Researcher: The target is ribonuclease VapC from Pseudomonadota, and the site is a mostly helical surface with adjoining loops. The binder is a nanobody, numbered sequentially along its chain.

Target: MPADIAFDSNMVLYLLSTEEAKAETAARLLSQKGVVSVQVLNEVSNVMRRKWQMDWEEIDDFLQALMPVCIIRPLTLSVHRLGLDLARRHHFSIYDAMIVAAAIDSGCRVLYSEDMQHGFTVESLQIINPFHA

Starting nanobody: QLQLVESGGGLVQAGGSLRLSCTASGSPNIMGWFRQGPGKEREFVAVIFVIVGITYYVDSVKGRFTISRDNAKNTLYLQMNSLKSEDTAVYYCAAIRVYGKPKFYWGKGTRVTVSS

In silico complex, binder last:
Amino acid sequence: MPADIAFDSNMVLYLLSTEEAKAETAARLLSQKGVVSVQVLNEVSNVMRRKWQMDWEEIDDFLQALMPVCIIRPLTLSVHRLGLDLARRHHFSIYDAMIVAAAIDSGCRVLYSEDMQHGFTVESLQIINPFHA
Amino acid sequence: QLQLVESGGGLVQAGGSLRLSCTASGSPNIMGWFRQGPGKEREFVAVIFVIVGITYYVDSVKGRFTISRDNAKNTLYLQMNSLKSEDTAVYYCAAIRVYGKPKFYWGKGTRVTVSS
């Protein structure tokens, strides 16, 4: 089934933030059962391990709790090829391009991201910063 | 340091109900339940985001289990209805407190046995 919304890595990470308003916004948006690509899982896991020094069991426990909330999408070769094209055409970083590509491939109309340009439209996907005034 | 103390486990017949409790020594940001059945890895059951009150469940318990919290008592509940033999497990209360960085806390677990 096509999903309508997708999430960048910082949306997931804000669930664990001391910034109460951003954590609340993230929890409400994630409750809508949107797309989280494996690229997002990689980035979230890296932050948990490298910056927060969480052990492997804690990371696994958190990801287990996250997966029922989200639609998890793999990074297929076709998604990767689209991602490289997007990086070239729109100057996304490789990792951002994979997230955008996964969202487009899943049929999403919105990607929630704090770090990408608010309002930018690529194909049928609009990037929205939910913290933008 | 956050302490979590579970209670309410026991033996119950299939189709029955049981309510688990978990009392926390403070106010964590996120609380939830995990369970570990015989010979299996620990699995997620339910979570509540304390401030907003939003809850999530693993699919196998949706409609049967309800997670809730009494903020005045710092107590988390898991109401388990229509219990099945596959629900037999040690149930662990879990919490995340964020102080600088997130930290997980676990209770010692309470055993639930569902008999045919």
């Amino acid at each position: 089934m096509p999903a309508d919304i997708a999430f960048d890595s910082n949306m997931v990470l804000y669930l664990l933030s001391t910034e109460e308003a951003k954590a609340e916004t993230a929890a409400r948006l994630l409750s809508q059962k949107g797309v989280v690509s494996v690229q997002v899982l990689n980035e979230v896991s890296n932050v948990m391990r490298r910056k927060w020094q969480m052990d492997w069991e804690e990371i696994d426990d958190f990801l287990q709790a996250l997966m029922p909330v989200c639609i998890i999408r793999p990074l297929t070769l076709s998604v990767h090829r689209l991602g490289l094209d997007l990086a070239r055409r729109h100057h996304f970083s490789i990792y951002d391009a994979m997230i955008v590509a996964a969202a487009i491939d899943s049929g999403c109309r919105v990607l929630y991201s704090e770090d990408m340009q608010h309002g930018f439209t690529v194909e049928s996907l609009q990037i929205i910063n939910p913290f933008h005034a | 340091q956050l302490q979590l103390v579970e209670s309410g486990g026991g033996l119950v017949q299939a189709g029955g109900s049981l309510r688990l409790s978990c009392t926390a020594s403070g106010s964590p940001n996120i609380m939830g339940w995990f369970r570990q059945g015989p010979g299996k890895e620990r699995e997620f059951v339910a979570v509540i985001f304390v401030i907003v009150g939003i809850t999530y469940y693993v699919d196998s318990v949706k409609g049967r289990f309800t997670i809730s919290r009494d903020n005045a008592k710092n107590t988390l509940y898991l109401q388990m209805n229509s219990l099945k033999s596959e629900d037999t497990a040690v149930y662990y209360c879990a919490a995340i407190r964020v102080y600088g960085k997130p930290k997980f806390y676990w209770g010692k677990g309470t055993r639930v046995t569902v008999s045919s």

Modeller: Every structure and outcome here is a computed prediction, and real binding may differ. Each step is compared with the parent, the best design so far.

Researcher: In the binder's CDR3 loop, I96 rests against target L16. In which direction does I96Y push binding?

Modeller: Downward, in the prediction. Y96 still meets L16, but contacts vanish elsewhere, including binder K101 with target W52 and binder P102 with target L16. The larger ring may displace the loop.

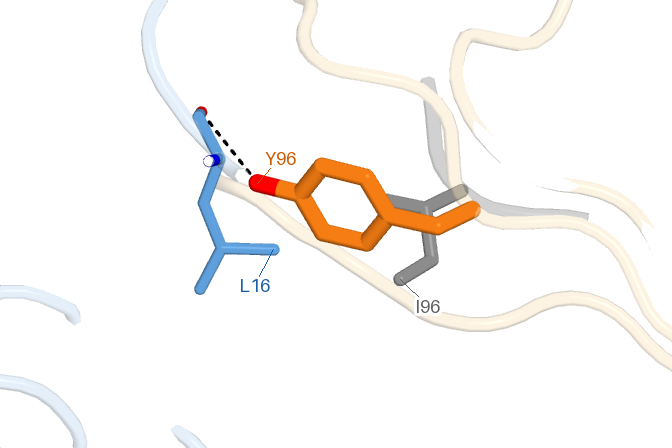
I96Y beside target L16, with the old side chain gray, the new one orange and target residues blue. These views use one predicted model apiece and draw its polar contacts as dashes; the discussion ignores those that don't recur across predictions.

Researcher: Also in CDR3, V98 touches target L16 and T18, and K101 touches target W52. Is V98F with K101M a help, a hindrance or neither?

Modeller: A predicted hindrance. Those contacts survive, and F98 adds target S17, so the contacts don't explain the drop. Neither change can be blamed alone.

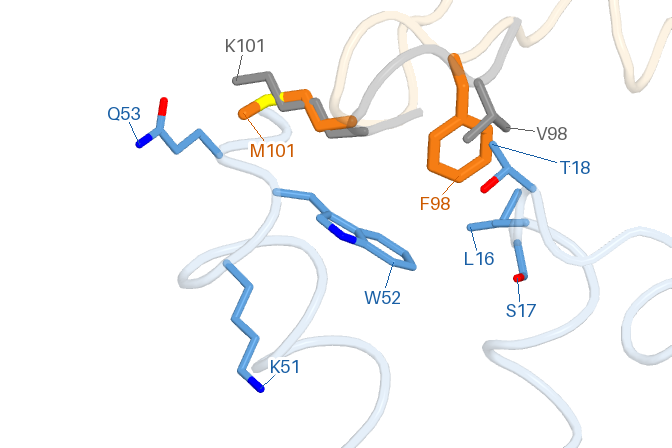
V98F and K101M with target L16, S17, T18 and W52.

Researcher: In CDR2, I51 lies against target E20. What happens to binding with I51H?

Modeller: It is expected to stay put, and the parent stands. H51 only grazes target E20 and E24, suggesting that snug packing here matters little.

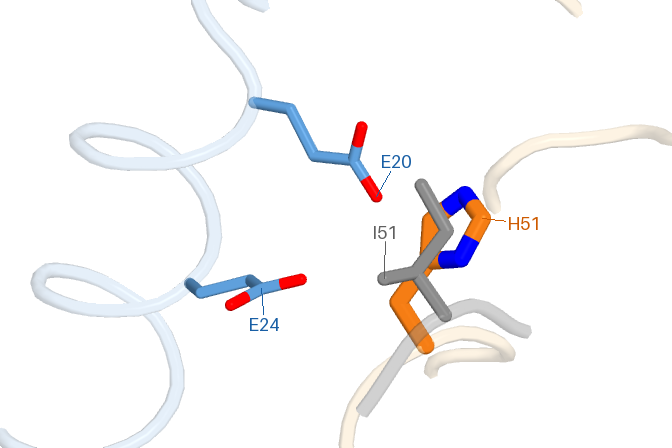
I51H with target E20 and E24.

Researcher: In the same loop, F49 contacts target L15, and V52 contacts target E24. Does F49I with V52I at least match the parent?

Modeller: It is predicted to surpass it, so both changes carry forward. Both isoleucines reach target A27, and I52 keeps E24. Binder P102 gains target M54, while binder I54 loses target R28. Branched aliphatic side chains may fit this helix better, though the credit can't be divided.

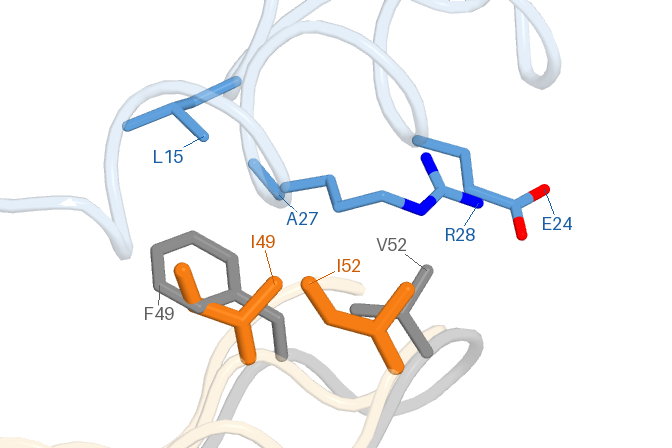
F49I and V52I with target L15, E24, A27 and R28.

Researcher: G100 in CDR3 just brushes target T18. Which way does G100E move binding?

Modeller: Nowhere, as modelled, so it isn't kept. E100 finds no lasting partner, which may be why the charge is tolerated. Binder R42 loses its hydrogen bond to target Q64, and binder Y56 leaves target S31, at no apparent cost.

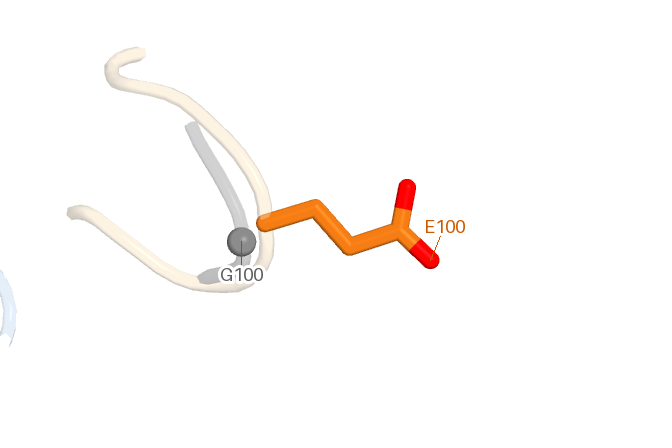
G100E, with no target residue close enough to show.

Researcher: G53 in CDR2 has no stable contact with the target. What is your verdict on G53N?

Modeller: A predicted help, and it joins the parent. N53 makes no stable contact either, but binder Y56 trades target S31 for P68. Replacing a flexible glycine might steady the loop.

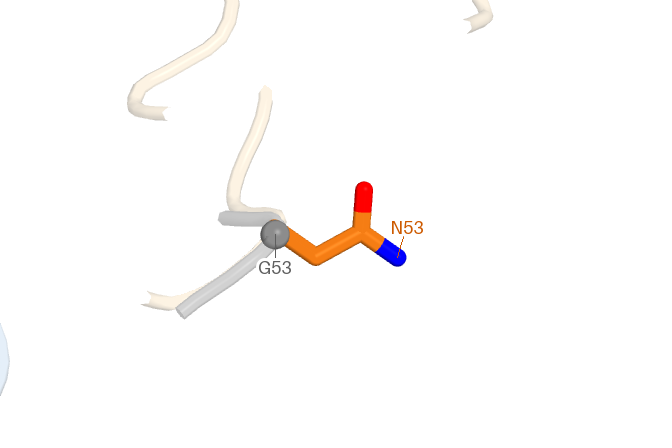
G53N, with no target residue close enough to show.

Researcher: Binder I52 now sits against target A27 and R28, while binder K101 touches target W52 and hydrogen-bonds to Q53. What happens with I52L plus K101G?

Modeller: Predicted binding goes down. L52 meets target E24 instead, G101 has no steady partner, and binder Y56 loses target P68. Either the altered branching or the missing lysine could be responsible.

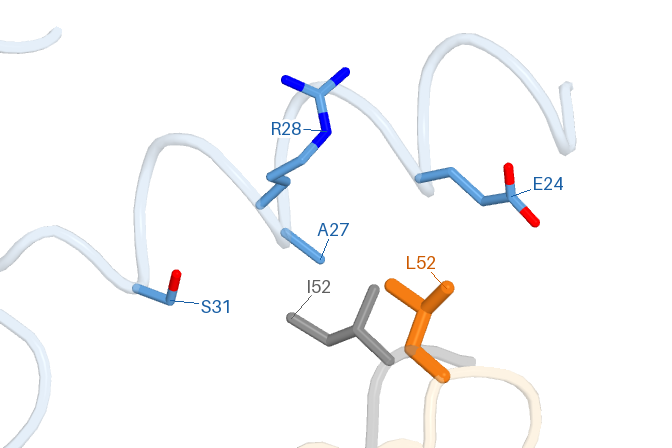
I52L with target E24, A27, R28 and S31.

Researcher: Binder G100 still skims target T18. With N53 in place, does G100E hold level with the parent?

Modeller: Yes, it matches it in the prediction, and the parent stays. E100 again engages nothing consistently, probably facing solvent, and binder P102 loses target M54.

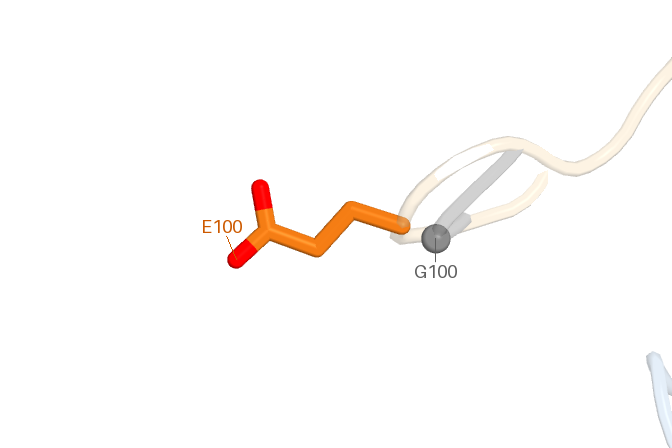
G100E, with no target residue near enough to draw.

Researcher: M31, at the end of CDR1, has no persistent target contact. Where does M31W push binding?

Modeller: Upward, as computed, making this the new parent. W31 has no such contact either, but binder I51 gains target E20, and binder V98 gains target S17. The bulkier side chain may reposition neighbouring loops.

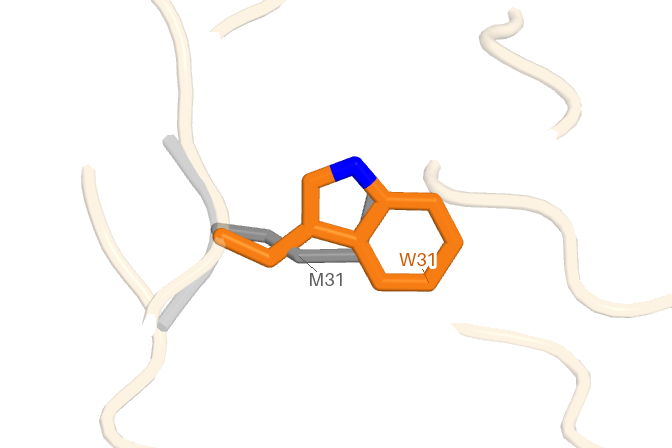
M31W, with no target residue near enough to draw.

Researcher: F104 in CDR3 nestles among target M54, E58, D61 and F62, and binder K101 still holds target W52 and Q53. Does K101W with F104H help or hinder?

Modeller: It is predicted to hinder greatly. No reliable bound arrangement emerges, so new contacts can't be read. The more polar histidine may fill the phenylalanine's niche poorly, but W101 could contribute too.

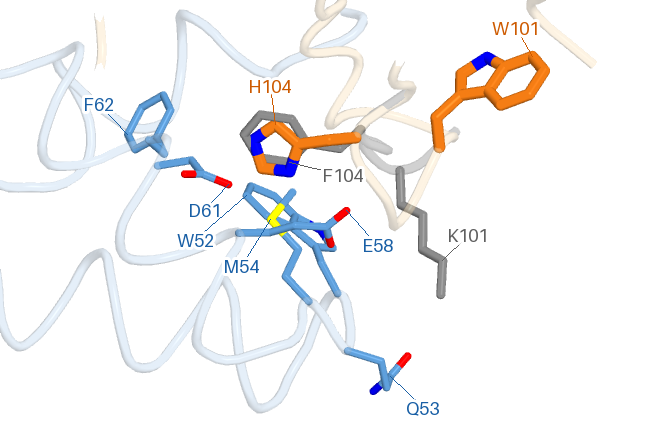
K101W and F104H overlaid on the parent's pose, with target W52, Q53, M54, E58, D61 and F62.

Researcher: Binder I96 now touches both L16 and F62 on the target. What becomes of binding with I96T?

Modeller: It is expected to fall sharply. T96 keeps L16 but loses F62, and several contacts disappear elsewhere. Together with I96Y, this suggests a need for a nonpolar side chain of about isoleucine's size.

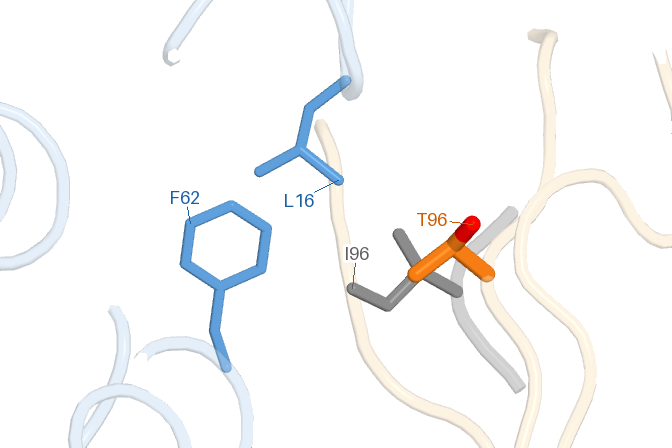
I96T with target L16 and F62.

Researcher: Back to binder F104, against target M54, E58, D61 and F62. Is F104R alone at least as good as the parent?

Modeller: No, the prediction falls far short and cannot place the binder with confidence. Arginine might seem suited to the two acidic residues, but a ring against M54 and F62 probably matters more.

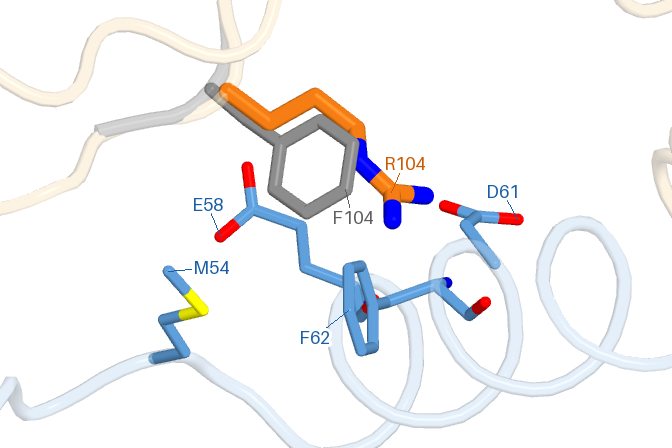
F104R overlaid on the parent's pose, with target M54, E58, D61 and F62.

Researcher: P102 in CDR3 touches target L16, W52 and M54, next to binder K101 on target W52 and Q53. In which direction does K101L with P102M push binding?

Modeller: Steeply downward, as modelled. M102 keeps all three partners, but L101 only skims target K51 and W52 and lacks the Q53 hydrogen bond. Binder R42 also loses its salt bridge to target E57. Losing proline's rigidity, lysine's contacts or both may be the cause.

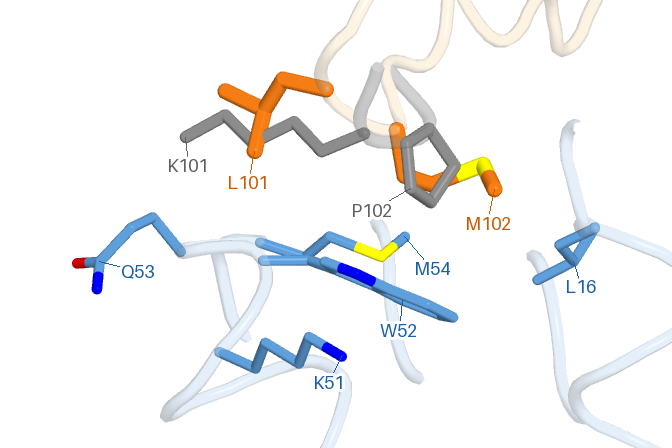
K101L and P102M with target L16, K51, W52, Q53 and M54.

Researcher: Y56, just past CDR2, leans on target P68 and V69, and binder P102 on target L16, W52 and M54. What is your verdict on Y56R with P102T?

Modeller: A large predicted hindrance. R56 keeps both partners and hydrogen-bonds to the backbone of target S31. T102 bonds to the backbone of target L16 but loses M54, and binder I51 and K101 also lose packing. The new bonds apparently don't repay those losses, though neither change is isolated.

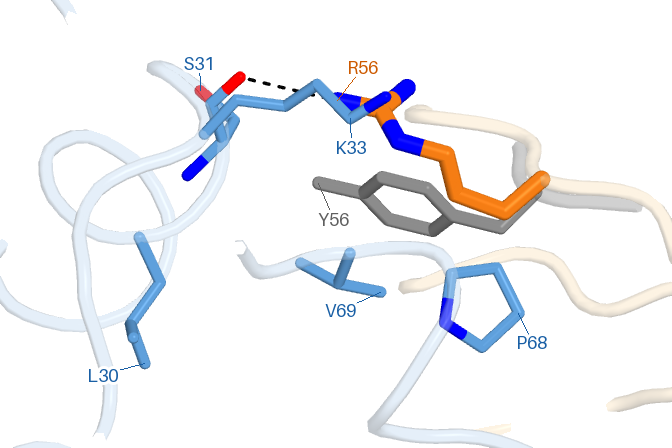
Y56R with target S31, P68 and V69.

Researcher: What happens with Y56N alone, replacing the binder's ring on target P68 and V69?

Modeller: Binding is expected to drop. N56 touches both and hydrogen-bonds to the backbone of P68, but a small amide probably covers this nonpolar patch less well.

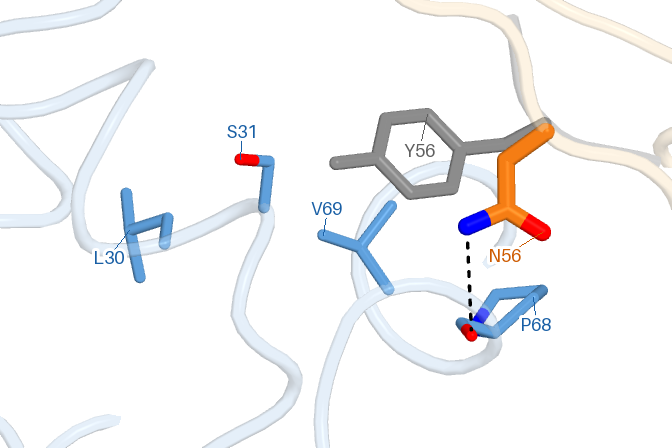
Y56N with target L30, S31, P68 and V69.

Researcher: Which design comes out best overall?

Modeller: The one carrying M31W, F49I, V52I and G53N. It is predicted to bind far better than the start, with a confidently modelled interface.

Final nanobody: QLQLVESGGGLVQAGGSLRLSCTASGSPNIWGWFRQGPGKEREFVAVIIVIINITYYVDSVKGRFTISRDNAKNTLYLQMNSLKSEDTAVYYCAAIRVYGKPKFYWGKGTRVTVSS

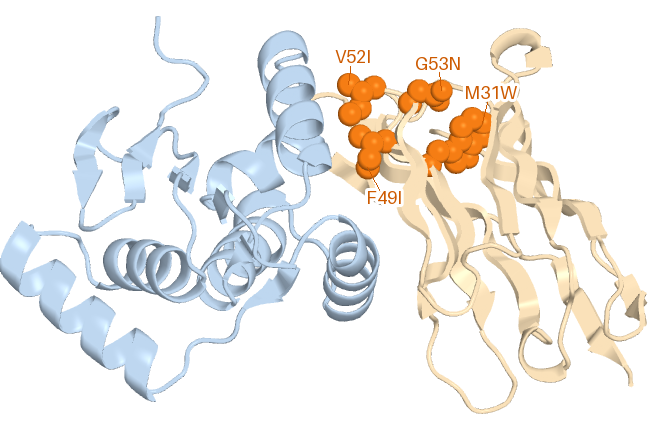
The final complex, with the target pale blue, the binder pale orange and side chains that differ from the start as orange spheres.

Researcher: So what does this target want from a binder?

Modeller: The predictions favor a largely nonpolar CDR3 over target L16, W52, M54 and F62, with isoleucine at 96 and phenylalanine at 104. Binder V98, K101 and P102 look worth keeping, though they were only changed in pairs.

They also favor binder I52 against target A27 and R28, alongside binder I49, and the Y56 ring on target P68 and V69. Binder W31 and N53 seem to help indirectly. In the framework, R42 forms salt bridges with target E57 and D61, and F44 covers target Q64, A65 and P68, but neither was varied.

Avoid a large ring at binder position 96, and avoid trading fitted side chains at 56, 96 or 104 for more polar or charged ones, even where a hydrogen bond or opposite charge is on offer.